User: The surface this antibody Fv covers is a patch of strands and loops, with a short helical turn, on the PRC barrel domain of ribosome maturation factor RimM from Parvibaculum lavamentivorans.

Target: EEGWYYADLIGLRAVGLDGRDYGRIAGVENFGAGDLLEIAPAEGGQTVLMGFTDENVPEVDIAGGRVVIDPPAGT

Starting binder: VH: QVQLVQSGAEVKKPGASVKVSCKASGYTSTSRFMNWMRQAPGQGLEWMGWILIVKGYPTYADKFQGRVTFTLDTSISTAYMELSRLRSDDTAVYYCARFNLLDGSGFVYWGQGTLVTVSS VL: DVVMTQSPLSLPVTLGQPASISCRSSQSLLLNNGNTSLHWYLQKPGQSPQLLIYLASNRASGVPDRFSGSGSGTDFTLKISRVEAEDVGVYYCMQYYDLPYTFGQGTKLEIK

This is the structural model for those sequences.
């Protein structure tokens, strides 16, 4: 375990590799095939889902209040 | 613990390029990003950008976009920063740095610095 | 870009006396988890910067307890309760909130 729970991710900033603000973590879901990270855009609108994998999520920084993401193309 | 060892000082003429290396050893609880900073003599610190170590995807601060290139050689745990079309005001000490994720403490691990002098 | 402004830029201090350095950010550095993305560094002559205070108020490993940080939102203070000769150098505040990461101009502490 990484020393944190999925609840600790809720509300953290989702920030891209180039510093782009993707919004806030709205939730983490598991449907048996792997975890999905749900992101609520800062400007509102439909949430975005992506696989919660090392490839899509290079870094989780709980103390720094953010998750760094590299979303799949077309997300 | 992480150690970052940089290449030695360089003297360059205006218009040339310089490539600074940063060799990393020891990985525990550190960010997957290698950051580059510089500090002109008597001046403050300036963030130049970062590179995601696994994928090699760089992000450059706007001021350096088009002149700087970050690369990696993962086989020898080394990151590189190349700055082209050097000007006299690029004279600075260049640093690589990584931060500690466990406590969110920012840049904890710094290389020793590489002085680049640009003079005619 | 987040602008970090330090004062004073030059700080001569008598040994054993307190010192105080201010840092102001152009936007709030408060995170929704209650932490503040503000760090303090000391750069001693001829050395790389070293971390003193992280997340506004936490001392880094090995930093003496005479160093303390405080502040919230946009106004921050680094205090040294009793200045020692080894404290000479340039102090920087840094925001780790948004890219590009930015530093204050630096405060040069000298023993007078």
């Amino acid at each position: 375990e990484e020393g944190w729970y999925y609840a600790d991710l809720i509300g953290l900033r989702a920030v891209g590799l180039d510093g782009r603000d993707y919004g806030r973590i709205a939730g983490v879901e598991n449907f048996g095939a792997g975890d999905l990270l749900e992101i609520a855009p800062a400007e509102g609108g439909q949430t975005v889902l992506m696989g919660f994998t090392d490839e899509n999520v290079p870094e989780v920084d709980i103390a720094g209040g953010r998750v760094v993401i590299d979303p799949p193309a077309g997300t | 613990q992480v150690q970052l060892v940089q290449s030695g000082a360089e003297v360059k003429k205006p218009g040339a390029s310089v490539k600074v290396s940063c060799k990393a050893s020891g990985y525990t609880s550190t960010s997957r990003f290698m950051n580059w900073m510089r500090q002109a003599p008597g001046q403050g610190l300036e963030w130049m950008g970062w590179i995601l170590i696994v994928k090699g995807y760089p992000t450059y601060a706007d001021k350096f976009q088009g002149r700087v290139t970050f690369t990696l050689d993962t086989s020898i745990s080394t990151a590189y920063m190349e700055l082209s079309r050097l000007r006299s005001d690029d004279t600075a000490v260049y640093y690589c740095a990584r931060f500690n994720l466990l406590d969110g403490s920012g840049f904890v691990y710094w290389g020793q610095g590489t002085l680049v002098t640009v003079s005619s | 870009d987040v602008v970090m402004t330090q004062s004073p830029l030059s700080l001569p201090v008598t040994l054993g006396q307190p010192a105080s350095i201010s840092c102001r950010s152009s936007q709030s550095l408060l995170l929704n988890n209650g932490n503040t993305s503000l760090h303090w560094y000391l750069q001693k002559p001829g050395q790389s910067p070293q971390l003193l205070i992280y997340l506004a108020s936490n001392r880094a490993s090995g930093v003496p307890d005479r160093f303390s940080g405080s502040g919230s939102g946009t106004d921050f203070t680094l205090k040294i309760s009793r200045v020692e000769a080894e404290d000479v150098g340039v102090y920087y505040c840094m925001q780790y909130y948004d890219l590009p990461y930015t530093f204050g101009q630096g405060t040069k502490l000298e023993i007078k």

How do they fit together?

Reply: The structures are models, and every effect on binding is computed from them rather than measured. Binder residues carry HC or LC for the heavy or light chain, and unprefixed residues are the target's. Numbering is sequential along each chain, with no antibody scheme.

The HC covers hydrophobic L17, P58 and V68 and acidic E59 and D61. The LC meets R13, R66 and the backbone around A63 and G64. Each mutant is compared with the reference, the best design so far.

User: Do HC L101W, HC D103I, LC N32S and LC Y97F cost us anything in binding?

Reply: Yes, predicted binding falls sharply. In the reference, HC L101 rests against E59 and D61, LC N32 hydrogen-bonds to the G11 backbone and LC Y97 holds R13, while HC D103 has no stable partner. The mutant cannot be placed reliably, so its contacts cannot explain the loss.

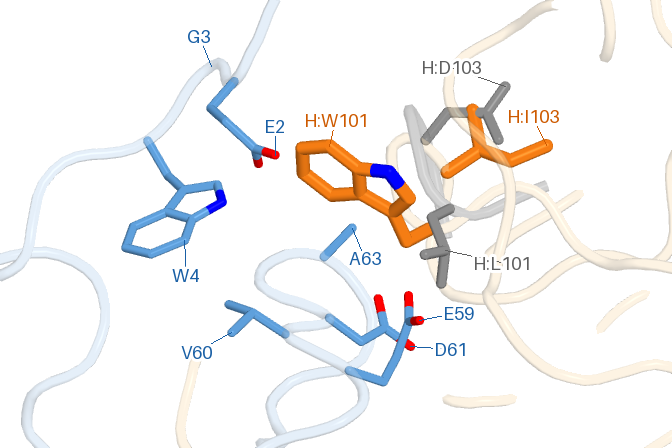
HC L101W and HC D103I near target W4, E59, D61 and A63, with old side chains gray, new ones orange and target residues blue. These views use one predicted model apiece and draw its polar contacts as dashes; the text follows the consensus of the predictions, so the two can differ.

User: Does HC L52N with LC L31N weaken or strengthen the grip?

Reply: It greatly weakens the predicted grip. HC L52 lies against L17 and P58, and LC L31 against G64. Making both polar may sacrifice hydrophobic packing, but there is no trustworthy mutant structure to check, and neither edit can be blamed individually.

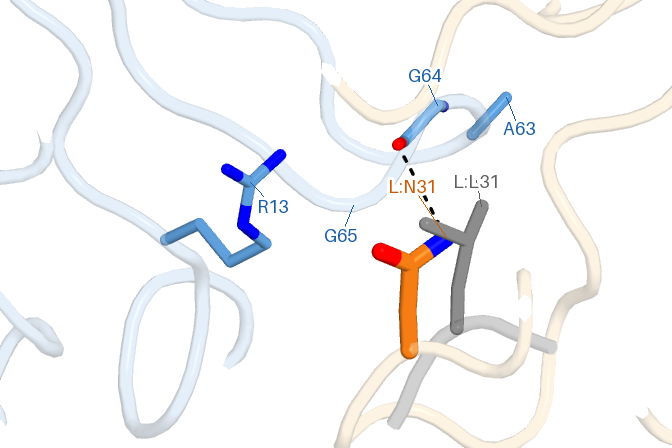
LC L31N beside target R13, A63, G64 and G65.

User: Do HC T59W, HC L101R, LC L31Y and LC Y96D make it bind better?

Reply: No, it is expected to bind far worse. The edits replace the HC T59 hydrogen bond donor to the L17 backbone, the LC Y96 ring on R66, and the leucines beside E59 and G64. Bulkier side chains may not fit, though the mutant's placement is too uncertain to say.

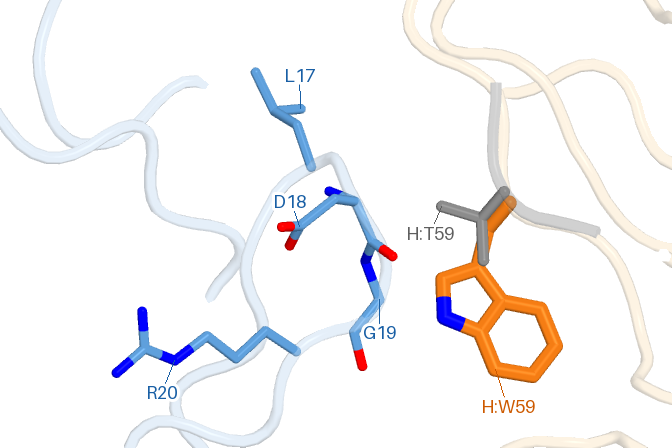
HC T59W near target L17, D18 and G19, with the old binder laid onto the new pose.

User: Is there a cost to HC V54T, HC Y57K, LC L31N and LC N32D?

Reply: No, predicted binding improves, and this mutant becomes the reference. HC K57 still lies against L17 and adds a salt bridge to D70, as lysine's long stem and charged tip allow. LC D32 trades the G11 backbone bond for a salt bridge to R24. LC N31 now hydrogen-bonds to the G64 backbone and touches G65, while HC position 54 remains without a stable partner. Matching charges plausibly helps, but the edits share the credit.

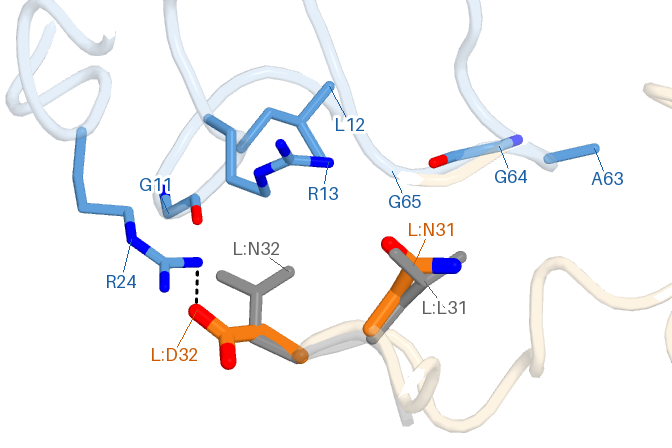
LC L31N and LC N32D with target G11, R24, G64 and G65.

User: Is the grip weaker or stronger with HC L52N and HC D103G?

Reply: Much weaker, by prediction. HC N52 gives up leucine's packing against L17 and P58 for a hydrogen bond to D70, and HC G103 loses a faint contact with A63. HC W50 and HC T59 also lose their bonds to the L17 backbone, suggesting that this combination loosens the hold on that loop.

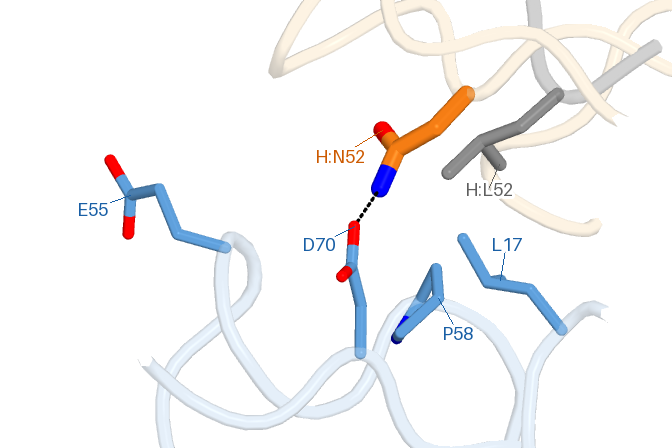
HC L52N among target L17, E55, P58 and D70.

User: Does HC R32I improve binding?

Reply: No, modelled binding drops. HC R32 forms a salt bridge with D54 and a hydrogen bond to the P58 backbone. Isoleucine touches P58 and E59 but can make neither side-chain bond, and HC S31 loses its bond to E59. A new salt bridge from HC K55 to E55 apparently does not compensate.

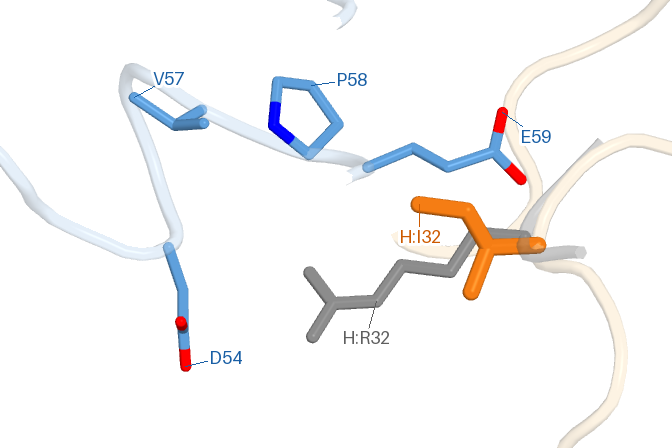
HC R32I with target D54, P58 and E59.

User: Do we lose anything with LC N31L and LC Y97D?

Reply: No, predicted binding holds, and the reference stays. LC L31 touches G64 without asparagine's hydrogen bond. LC D97 replaces ring packing against R13 with a salt bridge, and its backbone bonds to R66 as well as R13. The effects may cancel, or both may be small.

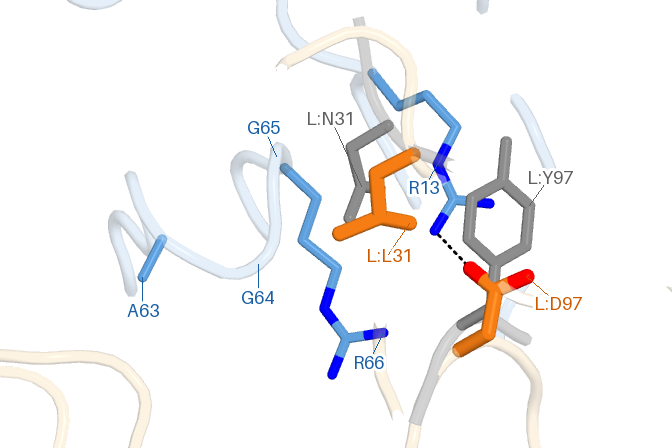
LC N31L and LC Y97D near target R13, G64 and R66.

User: Do HC S31G, HC F33T, HC K57Y and LC Y96K loosen or tighten the grip?

Reply: They loosen it severely in the prediction. They remove the HC S31 hydroxyl that bonds to E59, the HC F33 ring against L17, E59 and V68, and the HC K57 charge facing D70. LC Y96 only grazes D61 and R66 in the reference. With no dependable structure for the mutant, the cause stays open.

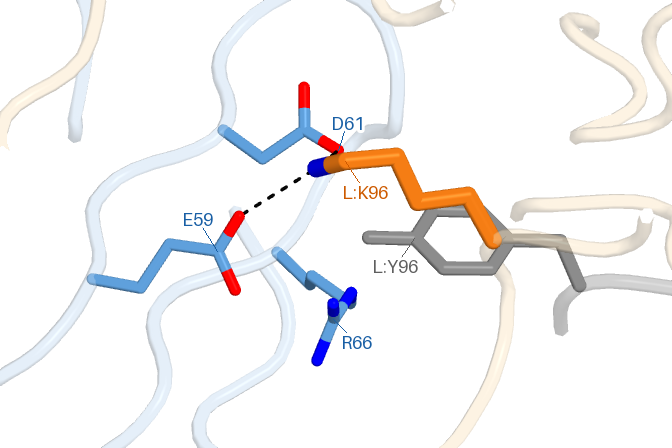
LC Y96K beside target E59, D61 and R66.

User: Is binding better with HC F33T, HC L101Y, HC D103S and LC D32S?

Reply: No, it is predicted to be worse. HC T33 bonds to E59 through its backbone but loses the ring's packing. LC S32 replaces the R24 salt bridge with hydrogen bonds to R24 and the G11 backbone. HC Y101 keeps E59 and reaches D61 and R66, while HC S103 has no lasting contact. Lost packing and charge pairing may outweigh the additions.

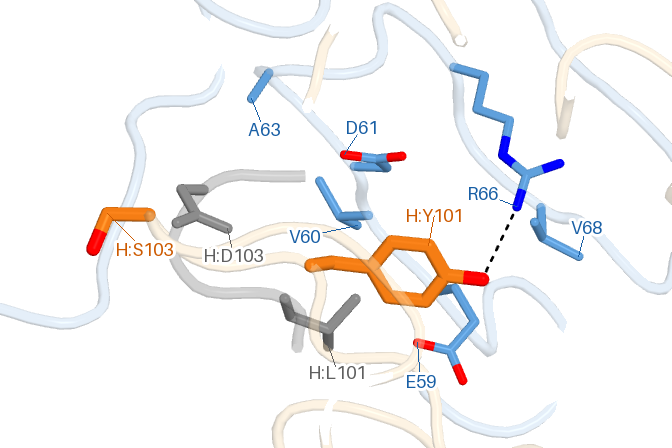
HC L101Y and HC D103S near target E59, D61, A63 and R66.

User: Does HC W50D cost any binding?

Reply: No, computed binding holds, and the reference is unchanged. Tryptophan's hydrogen bond to the L17 backbone disappears, and aspartate finds no steady partner. Gains elsewhere may offset that: HC K55 pairs with E55, and LC Y97 and LC Y101 add contacts with R66.

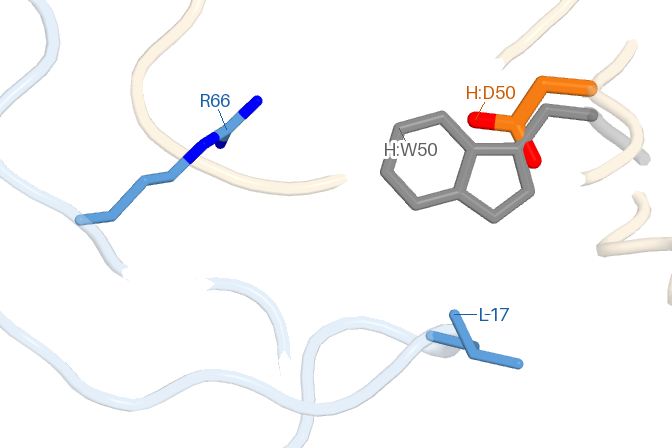
HC W50D with target L17 and R66.

User: Do HC F33L and HC D103G weaken or strengthen the hold?

Reply: They strengthen the predicted hold, and both pass into the reference. HC L33 keeps E59 and V68 but touches P58 instead of L17, while HC W50 settles against L17. HC G103 gives up only a glancing contact with A63. Leucine may fit this hydrophobic patch better, and removing a negative charge near an acidic surface may help, but this mutant cannot separate the two.

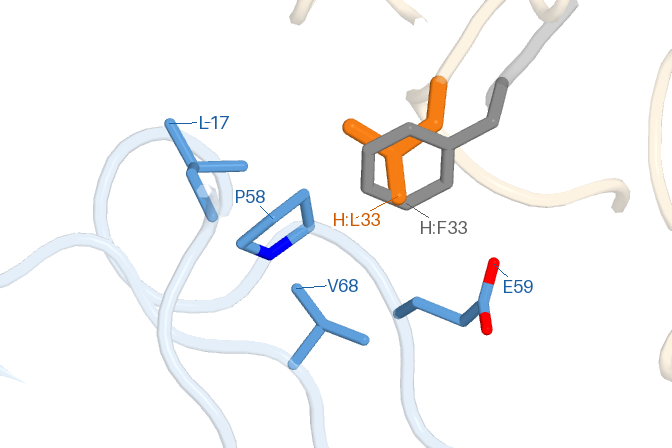
HC F33L among target L17, P58, E59 and V68.

User: Does binding go up with HC S31G, HC K57Y, HC F99S and LC Y97W?

Reply: No, it falls steeply in the model. HC G31 loses the hydrogen bond to E59, and HC Y57 touches D70 without the salt bridge or the L17 contact. LC W97 stays against R13 but loses its backbone bond, while HC position 99 makes only marginal contact either way. HC L33 also leaves E59 and V68, so the damage appears widespread.

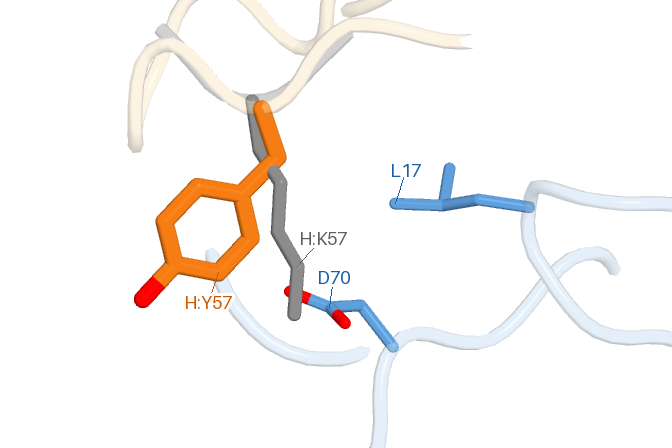
HC K57Y beside target L17 and D70.

User: Is there a penalty for HC K57Y, HC F99L, LC Y96R and LC Y97L?

Reply: Yes, a large loss of predicted binding. HC Y57 keeps its packing against L17 and D70 but lacks the salt bridge. HC L99 meets E59 more fully, and LC L97 retains only the backbone bond to R13. LC R96 pairs with E59 and D61 but sits near positively charged R66. Either that repulsion or the missing D70 bridge could contribute.

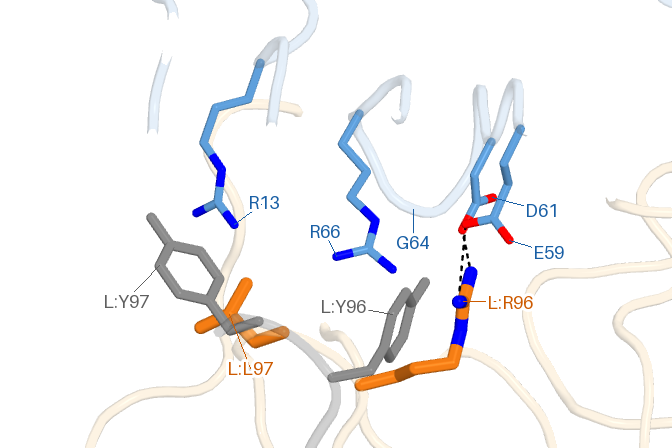
LC Y96R and LC Y97L with target R13, E59, D61 and R66.

User: Does LC Y96R alone weaken or strengthen the grip?

Reply: Neither, the predicted grip is essentially unchanged, and the reference keeps tyrosine. LC Y96 hydrogen-bonds to D61 and leans on R66. Arginine forms salt bridges with E59 and D61, perhaps offset by repulsion from R66 and lost HC contacts with V68 and L17. On its own, it does not account for the previous loss.

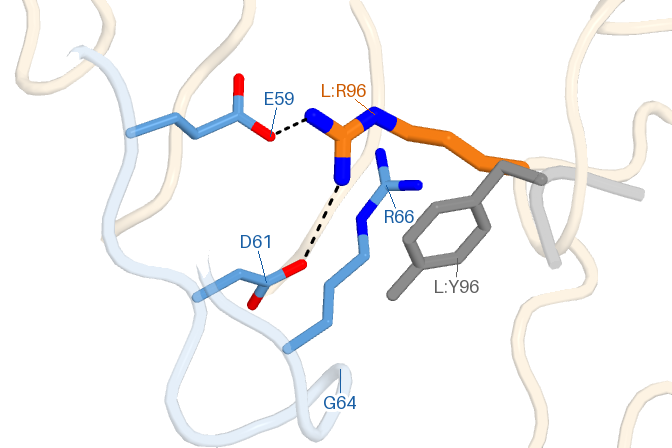
LC Y96R near target E59, D61 and R66.

User: Does HC L52N alone make it bind better?

Reply: Yes, predicted binding rises, making this the reference. Leucine touches L17, P58 and D70. Asparagine keeps P58 and hydrogen-bonds to D70 and the E55 backbone, which seems to suit this polar edge of the patch.

Context matters, because both earlier mutants with HC L52N fare badly, and both carry HC F33. The one with HC D103G differs from this design only at that position. HC L33 may allow HC W50 to cover L17, freeing HC position 52 for polar contacts.

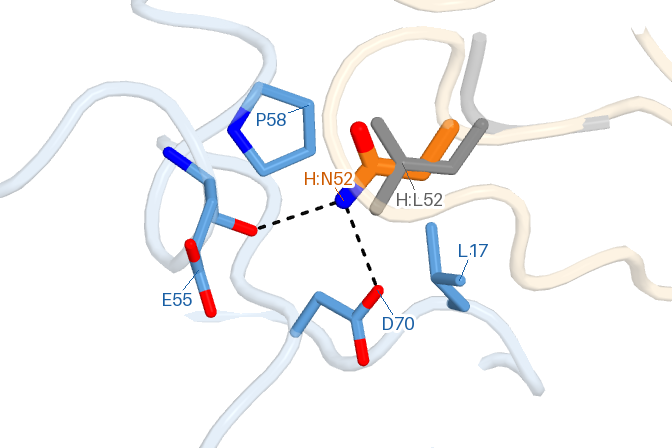
HC L52N with target L17, E55, P58 and D70.

User: Does LC Y97L cost us anything?

Reply: No, expected binding holds, and the edit is not carried forward. Packing against R13 goes but the backbone hydrogen bond remains, suggesting the ring is dispensable. With LC Y96R also tolerated alone, suspicion for their shared mutant shifts toward HC K57Y, HC F99L or the combination.

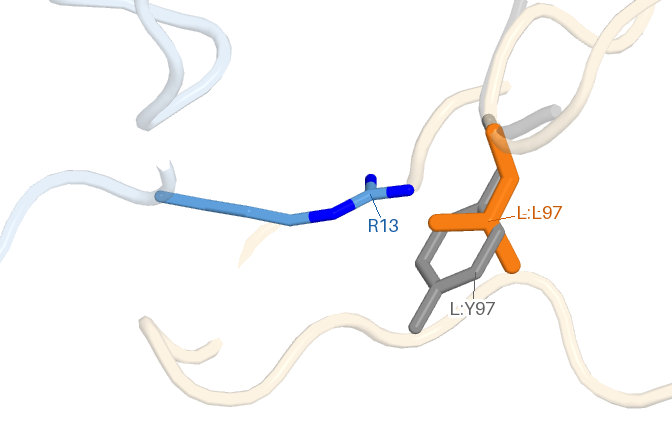
LC Y97L beside target R13.

User: Which design is best overall?

Reply: The current reference, which is predicted to bind far better than the start and has a confidently modelled interface. It carries HC F33L, HC L52N, HC V54T, HC Y57K, HC D103G, LC L31N and LC N32D.

Final binder: VH: QVQLVQSGAEVKKPGASVKVSCKASGYTSTSRLMNWMRQAPGQGLEWMGWINITKGKPTYADKFQGRVTFTLDTSISTAYMELSRLRSDDTAVYYCARFNLLGGSGFVYWGQGTLVTVSS VL: DVVMTQSPLSLPVTLGQPASISCRSSQSLLNDNGNTSLHWYLQKPGQSPQLLIYLASNRASGVPDRFSGSGSGTDFTLKISRVEAEDVGVYYCMQYYDLPYTFGQGTKLEIK

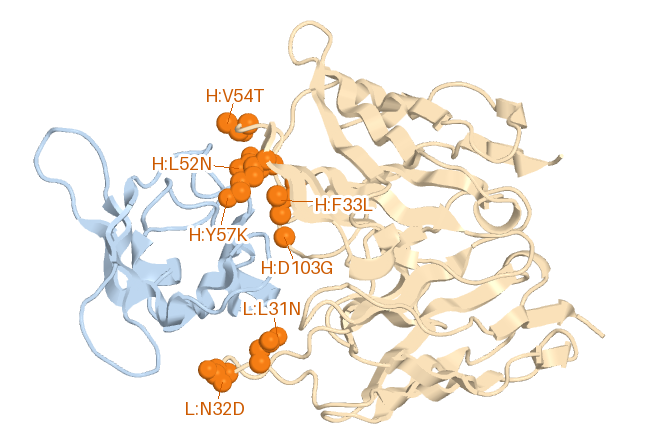
The whole final complex, with the target pale blue, the binder pale orange and side chains that differ from the start as orange spheres.

User: What does this target want from a binder?

Reply: The predictions favor hydrophobic cover over L17, P58 and V68, bordered by matched charges. The clearest support is for arginine at HC 32, facing D54, and for leucine at HC 33 combined with asparagine at HC 52.

Grouped edits also favor lysine at HC 57 for D70, aspartate at LC 32 for R24, and small hydrogen-bonding side chains at HC 31 for E59 and LC 31 for the G64 backbone. HC 50, LC 96 and LC 97 each tolerate the single edit tried.

The predictions argue against removing the positive charges facing D54 and D70, or placing HC N52 alongside HC F33. Less certainly, they also disfavor shrinking HC 33 to threonine.